# Shaping a minibinder against an armadillo repeat protein

Our target was an armadillo repeat-containing protein from the Pierini, a tribe of butterflies. Its site was a largely helical surface, with hydrophobic side chains set among polar and charged ones.

Here is the target's sequence: MFSSLSYLKKHTPENGTDRESYLSVLVDEYLNSNSVDAKCQVLANLANFAYDPINYVFIRDVGVYDIFLYVIKNEANSQLLHFAAAGICNLCSDPLNVDYLMKHDGVKPLENLLTSTHSETVADVITTFIQIYNNTSISNDSQRPRKSHEQDAVKQVSLHCSQ

And here is the starting design, a three-helix minibinder of 76 residues: MKTKEEELLEMVDEFAEEASAENIIDLIEILQEYLENKYGKNYAVDLSGMSKEELKKVLRERVEEILDEMEEEENQ

Here is the predicted structure of the unmutated complex.
């Protein structure tokens, strides 16, 4: 049992707009559900809230973004992955949310989702990479989606294959 | 009314007009790795020697290849 459940229930009236309170309830429902179908339904709703920029501060503050990141890093269910990728794609129209993604190590897990069988997931990942490259506030080459990870993998394979 | 695929192609074209050659190359390489791993494609062309206009054409081609492959899978 997590103290975070008790915290979320008590926190709603203190900081609430109706949206922040509703998002806090959805986060609570996600964290406490044991049903994959219920998790998918909640995550789809959370991803839809990520479409509207007015929600971005609440999505960061109540832990919705952290749920999306957890899903792309740790889950294997393709529907959960689809909705988390869609949520991140919606958020990354804003440079601050691109920065959040990169600071929380979300780029490599997104790259891995390119192997998904869901066409919408692949399209959302490509869109998110375009959003990352369009973000002029991030200029550090070590944080770019591809170069640091692909270069290391290619070098390792080439060295082993040379005999 | 635009499809999601049409919206993606528009974003790709806009990105290619405004982005540095380095960023276009990075995105092409990501897409080529995906196509190689999933569909067995083989891309051996040195991108670093291409003009920006050539890179824009290559980028669009890779995205179109992905969309074509995804459409075939959905129809199966």
């Amino acid at each position: 049992m997590f103290s975070s459940l008790s915290y979320l229930k008590k926190h709603t009236p203190e900081n609430g707009t109706d949206r922040e309170s509703y998002l806090s309830v959805l986060v609570d429902e996600y964290l406490n559900s044991n049903s994959v179908d219920a998790k998918c339904q909640v995550l789809a709703n959370l991803a839809n809230f990520a479409y509207d920029p007015i929600n971005y501060v609440f999505i960061r503050d109540v832990g919705v973004y952290d749920i999306f990141l957890y899903v792309i890093k740790n889950e294997a269910n393709s529907q959960l992955l689809h909705f988390a990728a869609a949520g991140i794609c919606n958020l990354c129209s804003d440079p601050l949310n691109v920065d959040y993604l990169m600071k929380h190590d979300g780029v490599k897990p997104l790259e891995n989702l390119l192997t998904s069988t869901h066409s919408e997931t692949v399209a959302d990942v490509i869109t998110t990479f375009i959003q990352i490259y369009n973000n002029t506030s991030i200029s550090n080459d070590s944080q770019r989606p591809r170069k640091s990870h692909e270069q290391d993998a290619v070098k390792q394979v080439s060295l082993h294959c040379s005999q | 009314m635009k499809t999601k695929e049409e919206e993606l192609l528009e974003m790709v074209d806009e990105f290619a007009e405004e982005a540095s050659a380095e960023n276009i190359i990075d995105l092409i390489e990501i897409l080529q790795e995906y196509l190689e791993n999933k569909y067995g494609k083989n891309y051996a062309v040195d991108l670093s020697g291409m003009s920006k206009e050539e890179l824009k054409k290559v980028l669009r081609e890779r995205v179109e290849e992905i969309l074509d492959e995804m459409e075939e899978e959905e129809n199966q």

Every structure here, and every gain, loss or tie, was computed rather than measured.

At the outset, the binder's first helix lay along the target from Ala123 to Tyr133. Its second helix reached from target Leu114 across Phe129 to Arg144 and Arg146, and its third met target Ser119, Val122 and Ile126. A script chose the changes, and each mutant was built on the running best and compared with it.

## F15E

The sequence containing F15E was predicted to bind the target far more loosely. Phe15, in the binder's first helix, had rested against target Ile130 and Tyr133, and with glutamate there the binder could not be placed reliably. Putting a charge against those largely nonpolar side chains probably cost both packing and hydration.

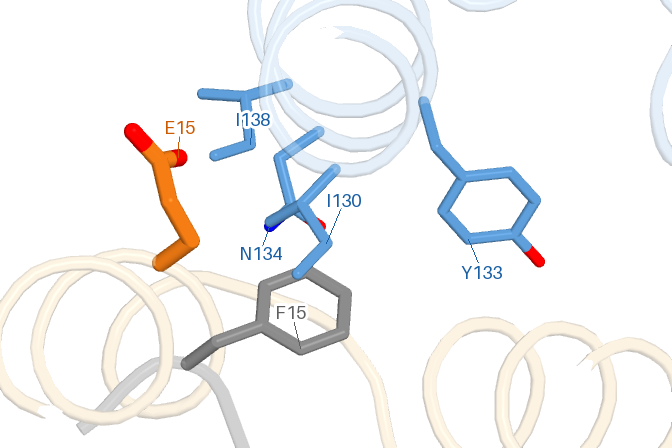
F15E, with the old side chain in gray, the new one in orange, and target residues including Ile130 and Tyr133 in blue. In every panel, a dashed line is a polar contact in that particular model; the text follows the consensus of the predictions, so the two can differ.

## I30A

With I30A, the binder was expected to engage the target much less readily. Ile30, in the second helix, had packed against target Phe129 and Arg146, whereas the mutant had no dependable binding position. Alanine's lone methyl group was presumably too small to fill that space.

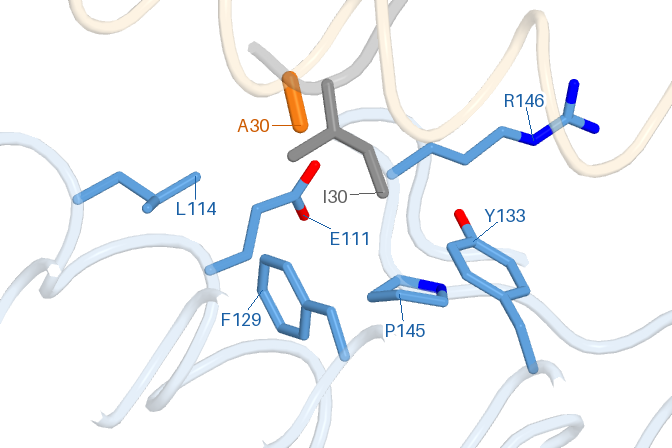
I30A near target Leu114, Phe129 and Arg146.

## E22M and E33D

For E22M with E33D, the computed call was worse. Both sat in the second helix. Met22 leaned on target Arg144, which Glu22 had only grazed, but Asp33 lost the salt bridge that Glu33 had made with target Arg146. Binder Met11 also lost touch with target Ile130. These losses may have outweighed any relief at leaving the like charge of target Glu111, though neither change was tested alone.

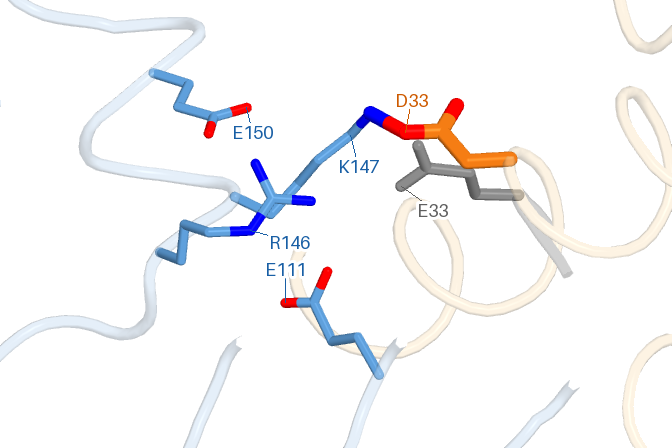
E33D with target Glu111, Arg146, Lys147 and Glu150.

## L27I

The mutant carrying L27I had far weaker predicted binding. Leu27, in the second helix, had touched target Ile130, and isoleucine left no convincing complex. Notice how modest this change was: the two side chains are the same size, but isoleucine branches closer to the backbone. Shape, or leucine's greater ease in a helix, seemed to matter here.

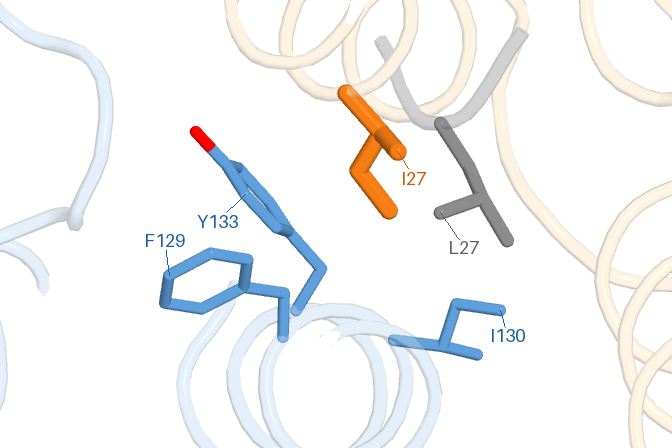
L27I beside target Phe129, Ile130 and Tyr133.

## A21E

With A21E, the binder was predicted to bind more readily, and this mutant replaced the starting design as the running best. Neither alanine nor glutamate at this second-helix position held a lasting contact with the target. Farther along, however, binder Leu27 gained target Tyr133, binder Glu29 met target Lys147, and binder Glu33 hydrogen-bonded to the backbone of target Ser148. The benefit may have been indirect, by a route the contacts did not reveal.

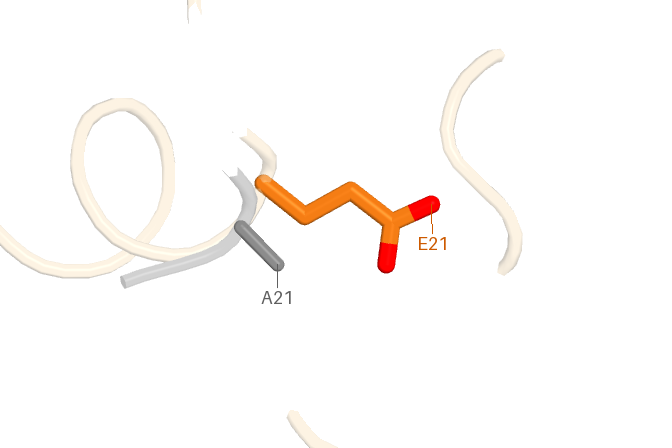
A21E, with no target residue near enough to be drawn.

## D26Y and M70H

The prediction for D26Y with M70H was far worse. Asp26, in the second helix, had packed against target Tyr133 and formed a salt bridge with Arg144, while lying near the like-charged Glu150. Met70, in the third, had covered target Ser119 and Val122. The mutant's placement was uncertain. A lost charge or an ill-fitting ring could have been responsible, but we could not separate the changes.

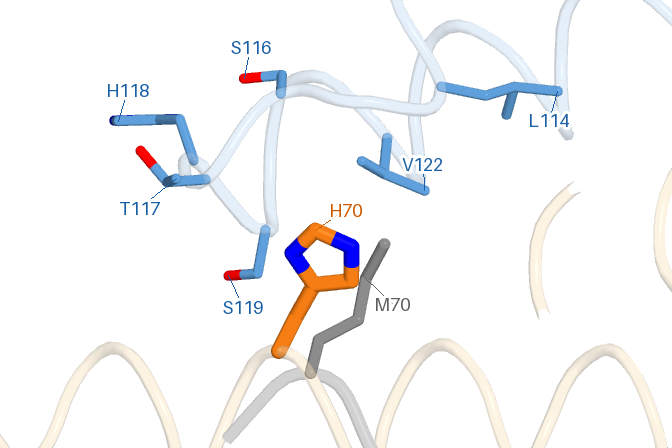
M70H among target Thr117, His118, Ser119 and Val122.

## M70V

The sequence containing M70V bound more tightly in the prediction and became the running best, carrying A21E along. Val70 kept methionine's contacts with target Ser119 and Val122 and added Thr117. Binder Ile66 regained its packing against target Ile126, although binder Glu33 lost its hydrogen bonding to target Ser148. In this background, the compact valine may have let the third helix settle more snugly.

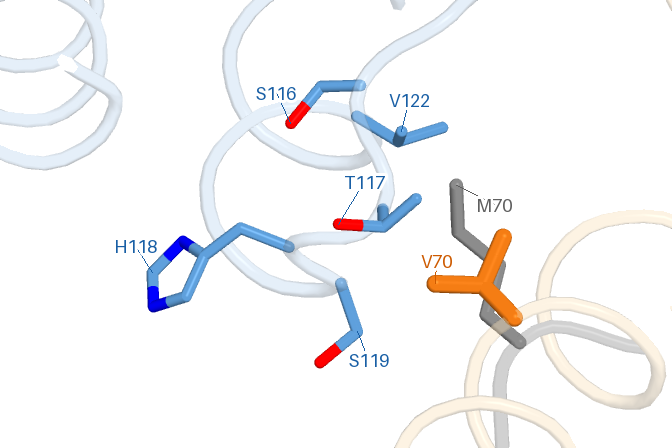
M70V beside target Thr117, Ser119 and Val122.

## F15L and E74Q

Given F15L and E74Q, the binder was expected to bind far less readily. Phe15 had covered target Ile130 and Tyr133, while Glu74, in the third helix, had hydrogen-bonded to the backbone and side chain of target Ser119. No trustworthy arrangement emerged for the mutant. Together with F15E, this hinted that the aromatic ring mattered, although removing Glu74's charge could also have contributed.

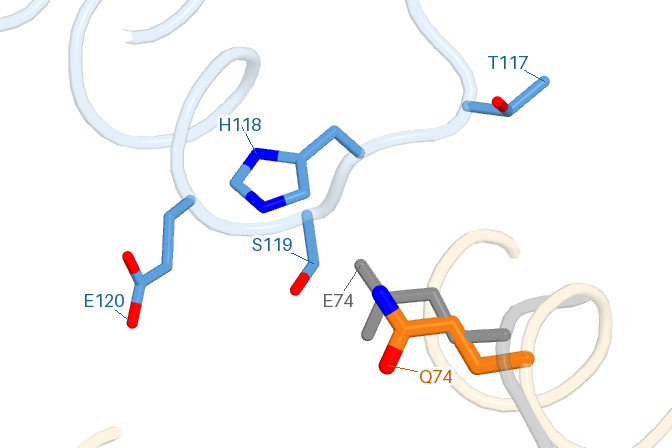
E74Q near target Ser119 and Glu120, with the mutant laid onto the earlier design's pose.

## E74L

For E74L, the modelled verdict was worse. Glu74 had both packed against and hydrogen-bonded to target Ser119, whereas leucine only brushed it. A hydrocarbon side chain cannot accept hydrogen bonds, which was the likely reason for the decline.

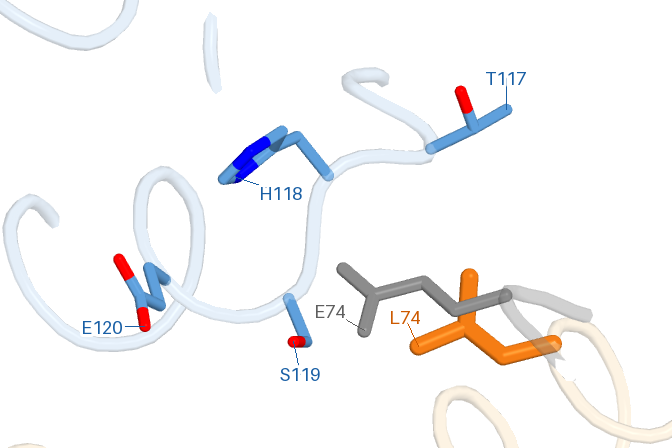
E74L with target Thr117, His118, Ser119 and Glu120.

## L27I and L31R

The mutant combining L27I and L31R was computed to bind far more loosely. In the running best, Leu27 lay against target Phe129 and Ile130, and Leu31, one turn along, against target Ile126. The mutant had no well-defined way of docking. Arginine seemed a poor partner for that hydrophobic surface, but L27I had already done great harm alone, so we could not establish a separate cost for L31R.

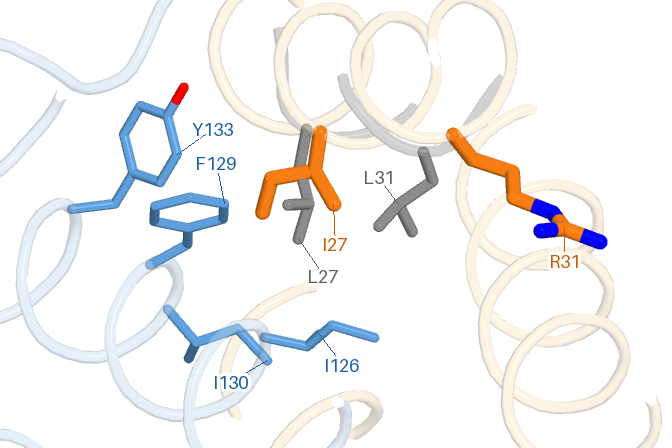
L27I and L31R near target Ile126, Phe129 and Ile130, with the mutant laid onto the earlier design's pose.

## K38Q

With K38Q, the binder was predicted to bind about as before, and the running best stood. Lys38, at the end of the second helix, had hydrogen-bonded to the backbone of target Thr115 and Ser116, while glutamine merely skimmed Thr115. Those bonds apparently added little, perhaps because water could replace them.

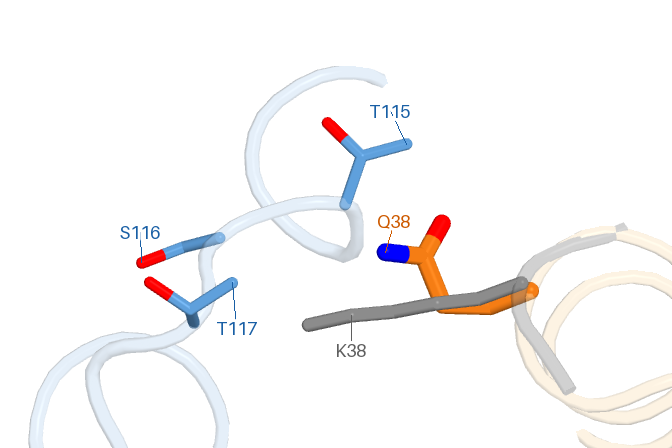
K38Q beside target Thr115, Ser116 and Thr117.

## D26L and E74F

The computed call on D26L with E74F was far worse. Asp26 had been lying against target Tyr133 and Arg146, and Glu74 had been bonded to target Ser119. With both acids turned hydrophobic, no reliable complex appeared. Losing the bonds to Ser119 plausibly hurt, as with E74L, but each change's share remained unknown.

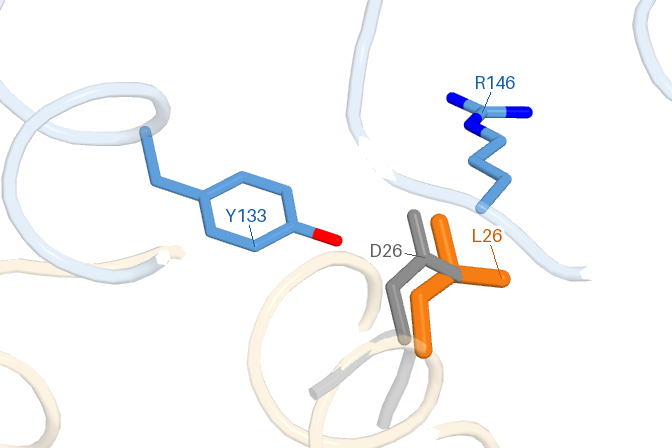
D26L near target Tyr133 and Arg146, with the mutant laid onto the earlier design's pose.

## Y34A and I66L

The sequence containing Y34A and I66L was predicted to bind more tightly, so both joined A21E and M70V in the running best. Tyr34, in the second helix, had packed against target Leu114 and hydrogen-bonded to its backbone; alanine kept only the packing. In the third helix, position 66 switched from target Ile126 to Leu114, and binder Val63 took up Ile126. Binder Lys38 also gained packing against target Thr115, though binder Glu33 came near the like-charged target Glu111. Removing the bulky ring may have made room for this repacking, but the gain belonged to the pair.

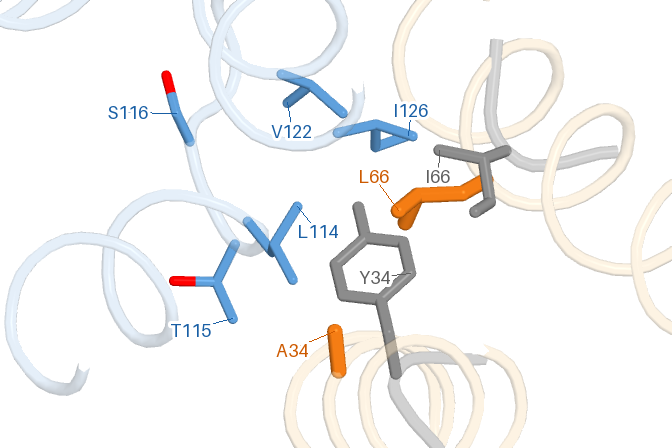
Y34A and I66L with target Leu114, Val122 and Ile126.

## N23F

With N23F, the binder was expected to bind about as readily as before, and the change was not kept. Both asparagine and phenylalanine at this second-helix position rested on target Tyr133, and binder Leu27 gained a contact with that ring too. Extra hydrophobic surface here seemed to offer no net advantage.

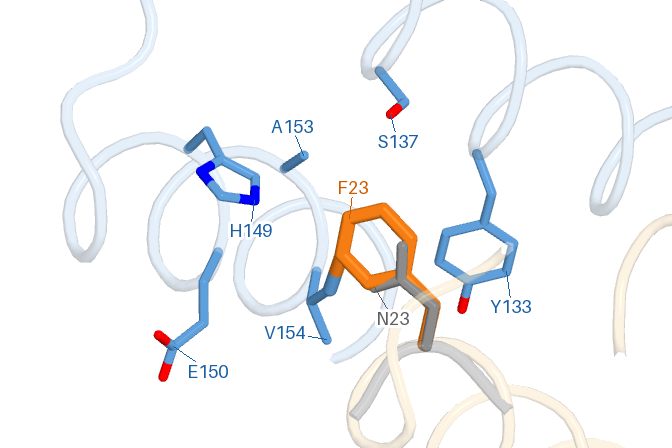
N23F near target Tyr133, Ser137 and His149, with the old binder laid onto the new pose.

## Y43H

For Y43H, the prediction showed no real difference, so tyrosine stayed. Neither residue at this binder loop position made steady contact with the target, which probably explained the tolerance. Binder Val70 picked up target His118 without evident benefit.

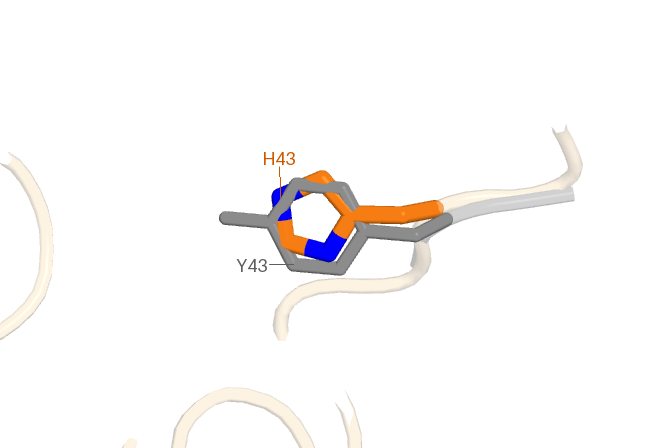
Y43H, with the old binder laid onto the new pose and no target residue close enough to be drawn.

## L66I and V70M

The mutant carrying L66I and V70M had essentially unchanged predicted binding, and the running best stood. Leu66 had packed against target Leu114, whereas Ile66 only grazed Val122 and Ile126. Val70 had touched target Ser119, whereas Met70 also spread over Thr117, His118 and Val122, so the two effects may have cancelled.

Notice that both changes restored starting residues, leaving just A21E and Y34A. That combination matched a design that had surpassed A21E alone, which indirectly suggested that Y34A was useful in its own right.

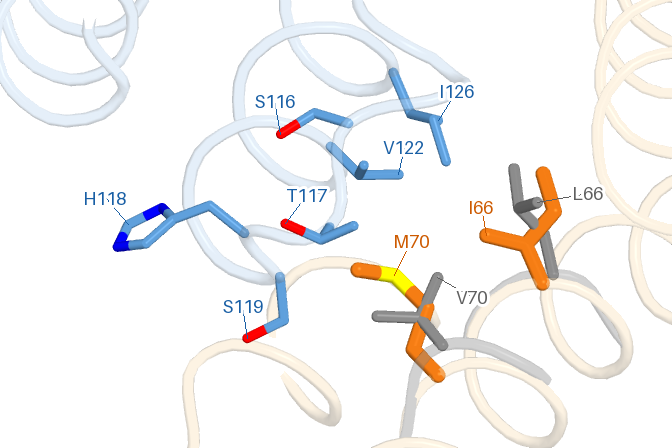
V70M and L66I near target His118, Val122 and Ile126, with the old binder laid onto the new pose.

## N37K

With N37K, the binder was modelled as binding much as before, and the change was left behind. Asn37, late in the second helix, had no lasting target contact, while the longer lysine reached target Thr115. As with K38Q, contact along this edge appeared to count for little.

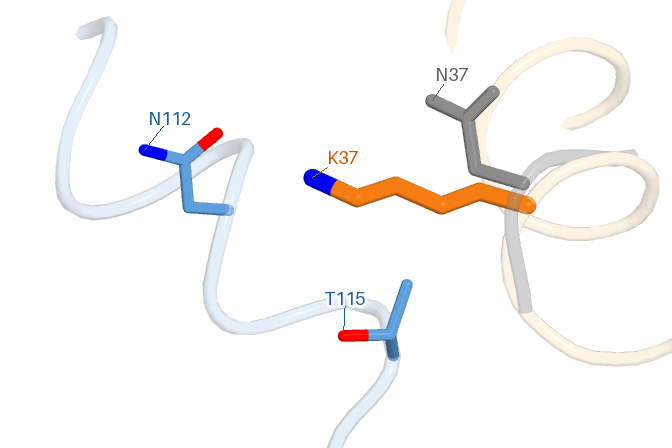
N37K near target Asn112 and Thr115, with the old binder laid onto the new pose.

## A21E, Y34A, I66L and M70V together

The best design overall carried these four changes. It was predicted to bind far better than the starting design, and its interface was modelled with confidence.

Here is its sequence: MKTKEEELLEMVDEFAEEASEENIIDLIEILQEALENKYGKNYAVDLSGMSKEELKKVLRERVEELLDEVEEEENQ

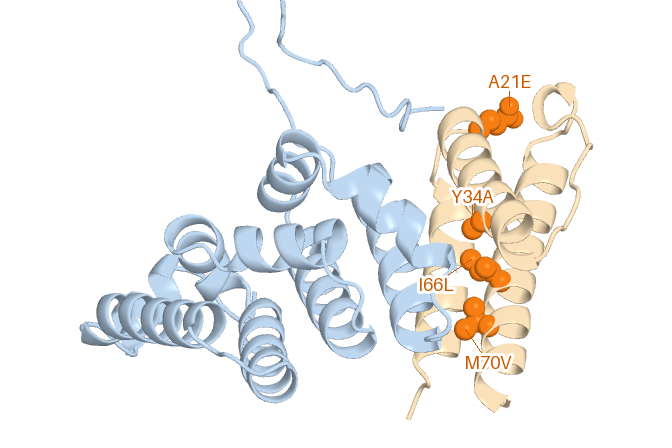
The whole final complex, with the target in pale blue, the binder in pale orange, and side chains that differ from the start as orange spheres.

So what did this target want from a binder? The predictions favored a well-fitted hydrophobic face. Binder Leu8, Leu31 and Val63 gathered on target Ile126, Met11 and Phe15 on target Ile130, and Ile30 on target Phe129. Single changes gave the strongest support to phenylalanine at 15, leucine at 27 and isoleucine at 30, although Leu27 held no steady target contact in the final complex.

Around that face, the predictions favored a small residue at 34 beside target Leu114, with aliphatic support at 66 and 70, where leucine with valine and isoleucine with methionine served about equally. They also favored glutamate at 21, away from direct contact, and at 74, which bonded to target Ser119 in earlier designs. Binder Lys4 kept its salt bridge to target Asp124 but was never varied, and positions 23, 37, 38 and 43 each tolerated the one change tried.

The things to avoid, by these predictions, were an acid at 15, a side chain branching next to the backbone at 27, a small residue at 30 and a hydrophobic one at 74. Bulky replacements for Asp26 and arginine at 31 also deserved caution, though they were only tested alongside other changes.